# Side-chain requirements of a nanobody interface with an MmcQ/YjbR family protein

The target is an MmcQ/YjbR family DNA-binding protein.

Target sequence: MADWYDVARIAAALPETDEQTPRTWRVRKKRIAWERPLRKADLAALGADAPTGDILGVRVSDEGVKLALVADDPAVYFTTPHFDGYPIVLIRLAAIEPDELEELVTEAWLTQAPATLVEKFLADVQ

Starting nanobody, numbered sequentially along the chain: QVQLQESGGGLVQAGGSLRLSCAAAGRIDPNDYIGWFRQAPGKEREFVGTMHWFLGRTYYADSVKGRFIISRDNAKNTVYLQMNSLKPEDTAVYYCAASRFFSRRSSSIDYWGQGTQVTVSS

Predicted structure:
Amino acid sequence: MADWYDVARIAAALPETDEQTPRTWRVRKKRIAWERPLRKADLAALGADAPTGDILGVRVSDEGVKLALVADDPAVYFTTPHFDGYPIVLIRLAAIEPDELEELVTEAWLTQAPATLVEKFLADVQ
Amino acid sequence: QVQLQESGGGLVQAGGSLRLSCAAAGRIDPNDYIGWFRQAPGKEREFVGTMHWFLGRTYYADSVKGRFIISRDNAKNTVYLQMNSLKPEDTAVYYCAASRFFSRRSSSIDYWGQGTQVTVSS
Repeated sequence: MADWYDVARIAAALPETDEQTPRTWRVRKKRIAWERPLRKADLAALGADAPTGDILGVRVSDEGVKLALVADDPAVYFTTPHFDGYPIVLIRLAAIEPDELEELVTEAWLTQAPATLVEKFLADVQ
Repeated sequence: QVQLQESGGGLVQAGGSLRLSCAAAGRIDPNDYIGWFRQAPGKEREFVGTMHWFLGRTYYADSVKGRFIISRDNAKNTVYLQMNSLKPEDTAVYYCAASRFFSRRSSSIDYWGQGTQVTVSS
């Protein structure tokens, strides 16, 4: 399944995306993916069902997509009350396949990058 | 909001080939998945395969790997399902399906086409 090496590799292929803070990836100034361990309030809210292992936070296009991902594959995707109303999904990194991770991180980038950069990227890849 | 129109279904003998088309009306989001499900009589819709529109990566059900190929034509906003080495068990109504994320589950599909019948005779 995926690991932090896969996240870094995927992000490095995206234009103007950097990791100036360890395990936090931004396009320009906007965060797209980051390491997000569960905090005390998250653990209290999730209780015995709190996931263990590495957790990646990823920006999605809207909260509807977040909720649909969690419903579709709760073994991979989850959320906490901290993120209620935010277009951010949490991922059990060891449970996602690298190819699916690439598509998800690319979507985060498409959502956050400036429109002109997105247009150039889409034209170059076609 | 996308509308999907399938075509290309029909009757074919076992071992034969058939190509289905799915024309998408409207703009396809680069991160959409457009692909195929099928439903045999008395069964639930099952995943056949899908393609990430922008990256072009394809995913297939195990039962069709190596026999079915998904491709696209960006200029026509069309996705194809090339079905080779067809078997009687491939007989089903084939549905074009669009979703905003990768899923093998019919419950996660946002938009469906009307379906096209494929019948494989022995």

Nothing here is measured in a laboratory: every structure, and every verdict on a substitution, is a computed prediction.

## CDR2 and the CDR3 contacts around target D72

Trial 1 combines F54L and R57N in the binder's CDR2 with S108T in CDR3. In the starting design, which is the initial baseline, F54 rests against target F121, L122 and V125. R57 forms salt bridges with target D99, E102 and E103, and S108 hydrogen-bonds to target D72. Predicted affinity decreases sharply, and the variant cannot be placed reliably on the target. Reduced hydrophobic packing and the loss of a complementary charge are plausible causes, but the substitutions cannot be judged separately.

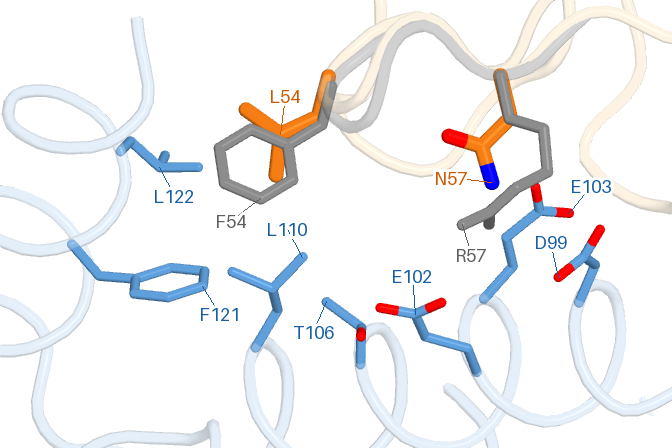
R57N and F54L, overlaid on the baseline pose near target D99, E102, E103, F121 and L122, with old side chains in gray, new ones in orange and target residues in blue. Throughout, dashed lines are the polar contacts of just the one model drawn; only those that persist from model to model count as bonds in the text.

Trial 2 makes the CDR3 substitution S103V, at a serine that hydrogen-bonds to target D72. The result is a large predicted loss, with no well-defined binding mode. Valine has no hydroxyl to offer the carboxylate, which may matter in this version of the loop.

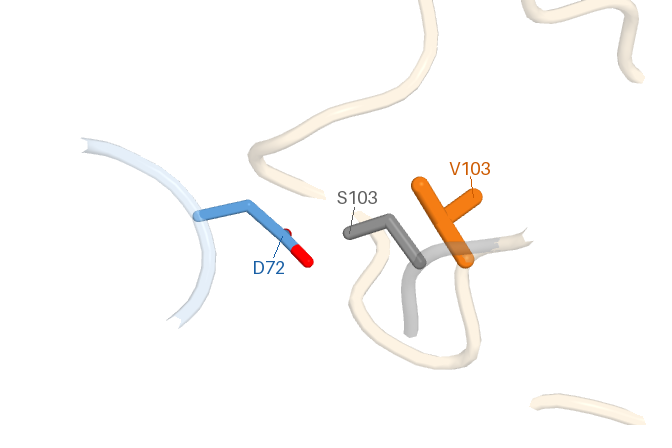
S103V beside target D72.

In trial 3, F102W replaces a CDR3 phenylalanine that lies against target E100. The variant is a much poorer predicted binder. Its position on the target is uncertain, but the larger indole ring may be difficult to accommodate.

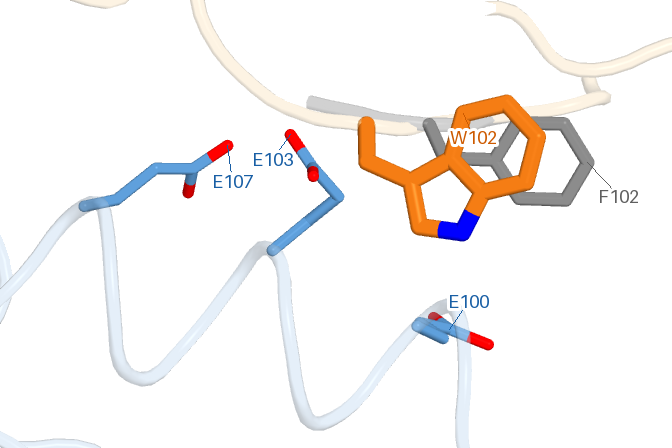
F102W with target E100, E103 and E107.

Trial 4 tests S103R, again replacing the serine bonded to target D72. Predicted affinity decreases steeply, and no dependable complex emerges. Although arginine complements the nearby acids in charge, it is probably a poor steric replacement for so short a residue.

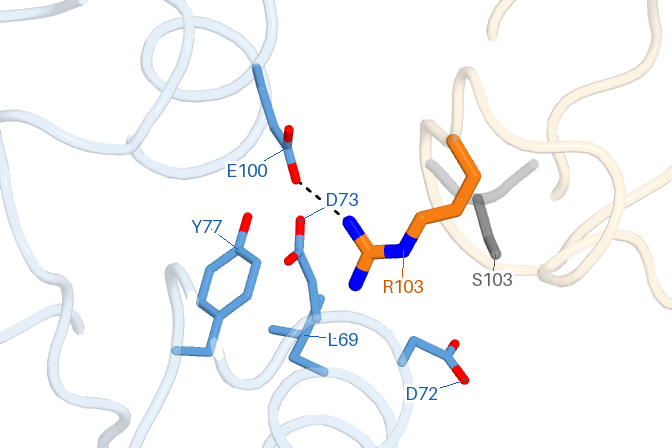
S103R among target L69, D72, D73, Y77 and E100.

Trial 5 introduces F102L, exchanging the ring that contacts target E100 for a smaller aliphatic group. This is expected to reduce affinity, though less severely than tryptophan does. The new contacts are unresolved. Losses with both a larger and a smaller residue suggest that the starting loop is sensitive to shape here.

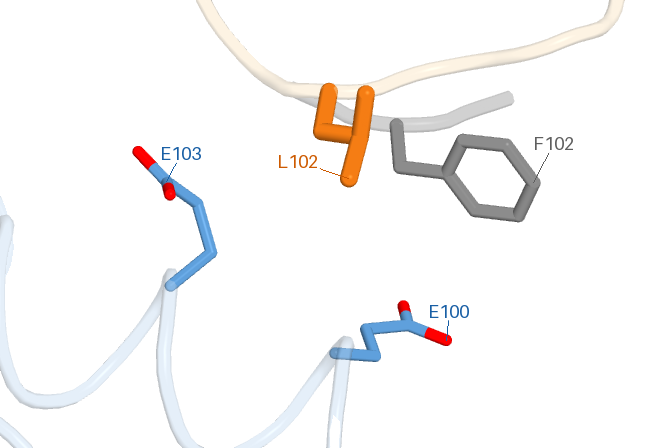
F102L next to target E100 and E103.

Trial 6 makes R57Y at the CDR2 arginine that pairs with target D99, E102 and E103. A large predicted loss follows, without a trustworthy binding geometry. Tyrosine removes the charge while placing a rigid, bulky ring beside the acidic cluster, a combination that may suit the site poorly.

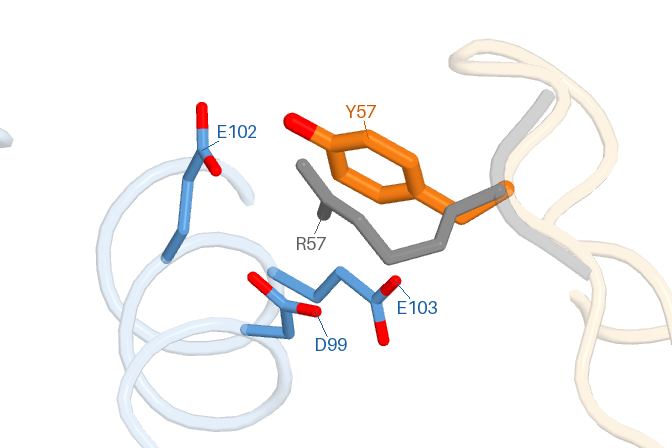
R57Y superimposed on the baseline pose, with target D99, E102 and E103.

In trial 7, S108R replaces the other CDR3 serine that hydrogen-bonds to target D72. Predicted affinity decreases greatly, so the starting design remains the baseline. No reliable contacts can be assigned, but arginine may be too long to use the nearby carboxylate without disturbing the loop.

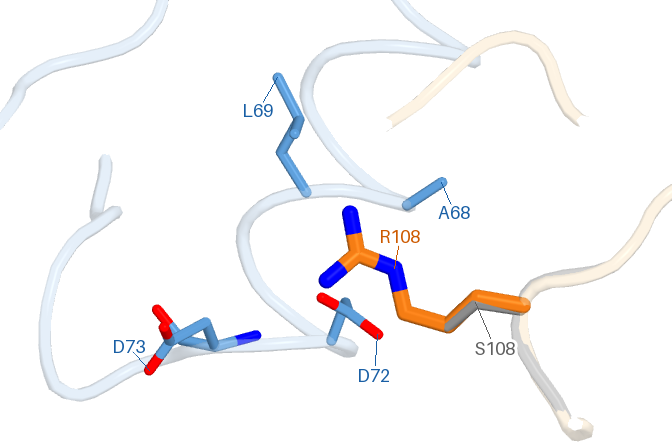
S108R overlaid on the baseline pose near target A68, L69, D72 and D73.

## The central residues of CDR3

Trial 8 changes consecutive binder residues with F101A, F102L and S103V. In the baseline, F101 lies across target A68, L69 and D72, F102 contacts target E100, and S103 bonds to target D72. Predicted affinity increases greatly, and the variant becomes the baseline.

Binder A101 now touches only target L69, L102 retains the contact with target E100, and V103 rests against target D72. Binder S108 loses its hydrogen bond to that aspartate. In CDR1, N31 gains hydrogen bonds to target T111 and the backbone of target E107, along with a contact with target L110.

F102L and S103V each give a predicted loss alone, so their effects evidently depend on context. Removing the ring at position 101 may let the loop, and the nanobody with it, settle differently. F101A is not tested alone, however, and the predicted gain belongs to the combination.

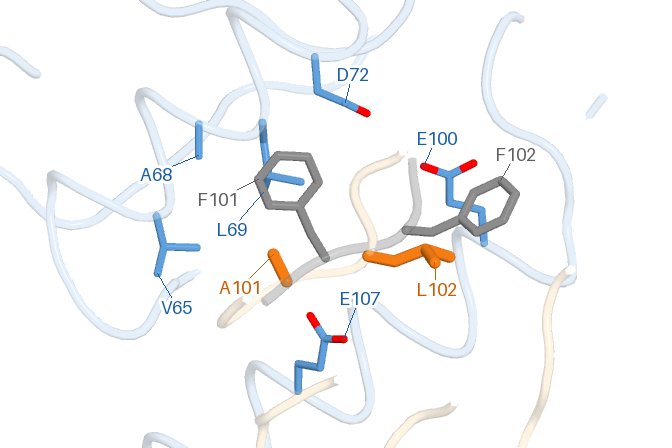
F101A and F102L with target V65, A68, L69, D72 and E100.

Trial 9 reverses a CDR3 charge with R104E. In the new baseline, R104 forms a salt bridge with target E100, while its backbone hydrogen-bonds to target D72. The variant is a far poorer predicted binder and has no credible placement. Glutamate probably turns attraction into repulsion on this acidic surface.

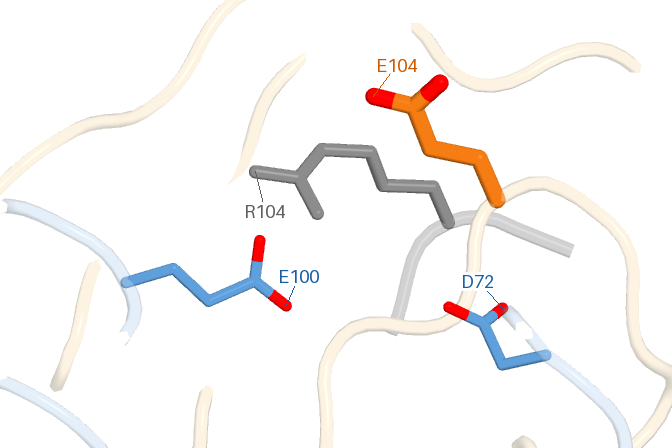
R104E laid over the baseline pose, with target D72 and E100.

## CDR2 and CDR1 along the target's C-terminal helices

Trial 10 makes L55Y at a CDR2 leucine that touches target V125. The substitution is expected to reduce affinity substantially and is not retained.

The tyrosine hydrogen-bonds to the backbone of target L110 and packs against target L110, V118 and L122, but the nanobody shifts. Binder Y59, A101 and L102 gain contacts with target E107, V65 and E103, respectively. Meanwhile, binder N31 loses its bond to the target E107 backbone and its packing against target E107 and L110. Accommodating the ring may therefore cost more at CDR1 than the new contacts return.

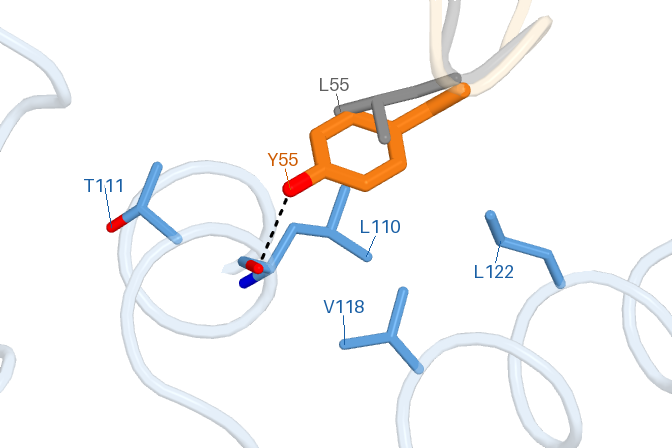
L55Y near target L110, T111, V118 and L122, with the earlier binder overlaid on the new pose.

In trial 11, R57T shortens the CDR2 residue that now forms salt bridges with target E102 and E103. Predicted affinity increases, and T57 joins the baseline.

The threonine hydrogen-bonds to target E103, which also gains a contact with binder H52. Binder L55 comes to rest on target T106 and L110, while binder N31 loses its contact with the latter. A positive charge at position 57 is thus dispensable in this background. A compact polar residue may let CDR2 seat more closely than tyrosine would, although R57Y is tested with a different CDR3.

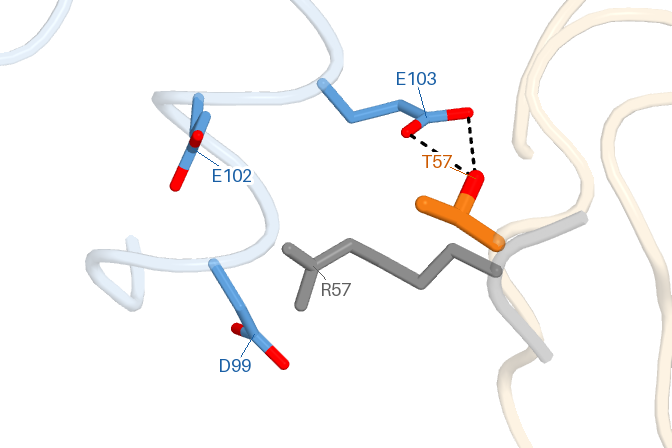
R57T beside target D99, E102 and E103.

Trial 12 introduces P30I in CDR1, where the proline only grazes target L110. The variant is a better predicted binder and is carried forward. Isoleucine makes fuller contact with that leucine, so improved hydrophobic packing is the likely explanation. Release of proline's backbone constraint could also contribute.

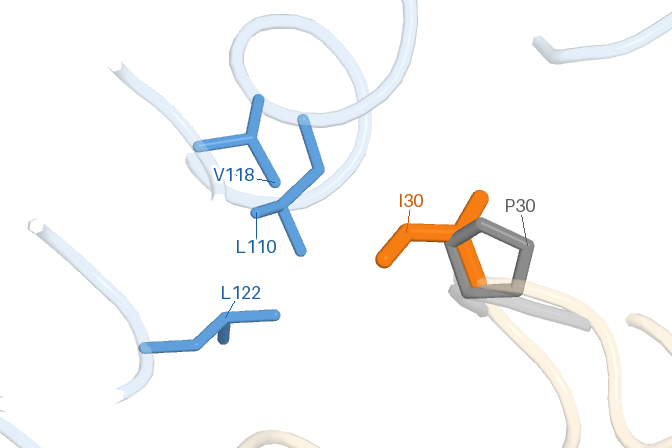
P30I with target L110, V118 and L122.

## Polar contacts across the interface

Trial 13 combines Y59N, R100F and L102G. Binder Y59 lies against target E103 and hydrogen-bonds to it and to the backbone of target D99. R100 pairs with target D62 and touches target V65, while L102 contacts target E100. Together the substitutions produce a large predicted loss and are discarded. The binding mode is uncertain, and a shorter hydrogen-bond donor, a missing salt bridge or a more flexible loop could each be responsible.

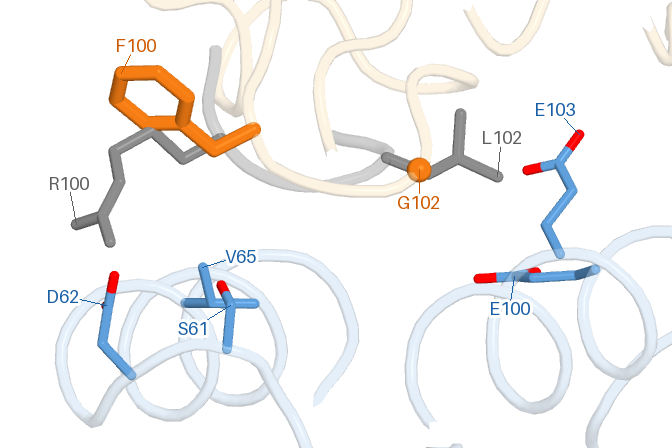
R100F and L102G with target S61, D62, V65, E100 and E103.

Trial 14 brings together N31M, T57E and S108R. In the baseline, N31 hydrogen-bonds to the backbone of target E107, T57 to target E103, and S108 once more to target D72. Predicted affinity decreases sharply, leaving the baseline as it is. The variant yields no reliable contacts. Methionine lacks the amide of asparagine, glutamate brings negative charge toward an acidic cluster, and S108R is already unfavorable alone in the starting design, so all could contribute.

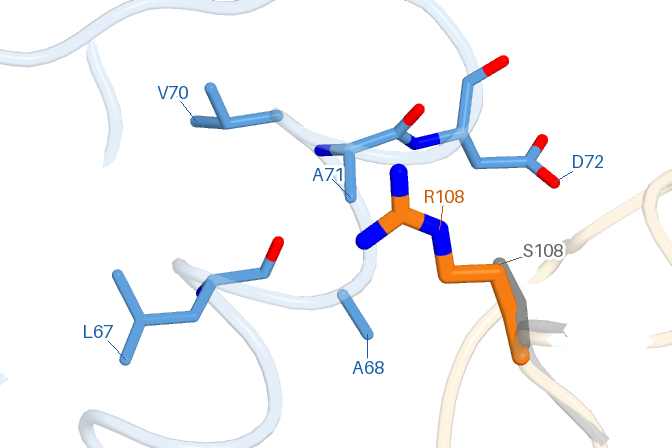
S108R superimposed on the baseline pose near target A68, A71 and D72.

Trial 15 tests S108I, replacing the serine that touches and hydrogen-bonds to target D72. Predicted affinity is essentially unchanged, and the baseline keeps serine. Isoleucine lies against target A68, A71 and D72, and this packing may offset the lost hydrogen bond. The predicted loss with S108R therefore more likely reflects arginine's length or charge than the missing hydroxyl.

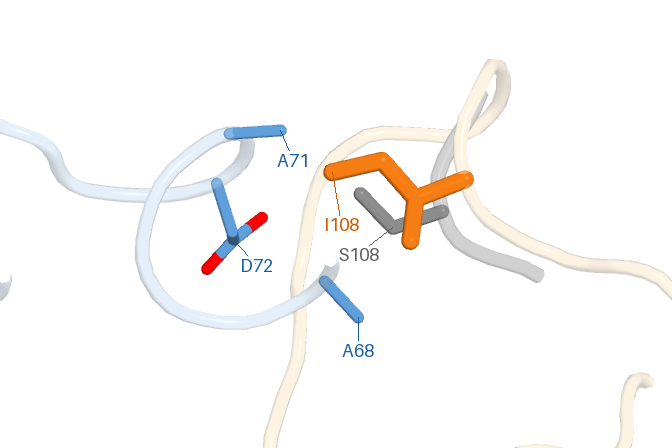
S108I against target A68, A71 and D72.

## The interface as a whole

The best design is the baseline established in trial 12. It carries P30I, R57T, F101A, F102L and S103V, has a confidently modelled interface, and is a far better predicted binder than the starting nanobody.

Final sequence: QVQLQESGGGLVQAGGSLRLSCAAAGRIDINDYIGWFRQAPGKEREFVGTMHWFLGTTYYADSVKGRFIISRDNAKNTVYLQMNSLKPEDTAVYYCAASRALVRRSSSIDYWGQGTQVTVSS

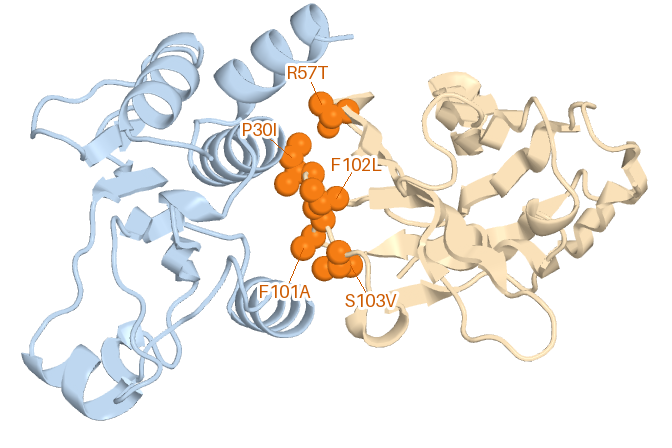
The final complex, with the target in pale blue, the binder in pale orange and side chains that differ from the start as orange spheres.

Along the target's C-terminal helices, the predictions favor hydrogen bonds to the acidic residues, bordered by hydrophobic packing. Binder N31, Y33, T57 and Y59 bond to target E103 or E107, with binder H52 packed alongside. Position 57 is best served by compact, polar threonine. Aliphatic residues at binder positions 30 and 55 cover target L110, and binder F54 meets target L122.

In CDR3, the predictions favor a small residue at position 101 together with aliphatic residues at 102 and 103, adopted as a set. Binder R100 and R104 pair with target D62 and E100, respectively, although only R104 is tested alone. Position 108 accepts either serine or isoleucine.

The predictions disfavor an acid at binder position 104, and possibly at 57. They also disfavor tyrosine at 55 or 57, tryptophan at 102, and arginine at 103 or 108, at least in the backgrounds tested. Despite the acidity of this surface, side chains that fit together appear to serve a binder better than added positive charge.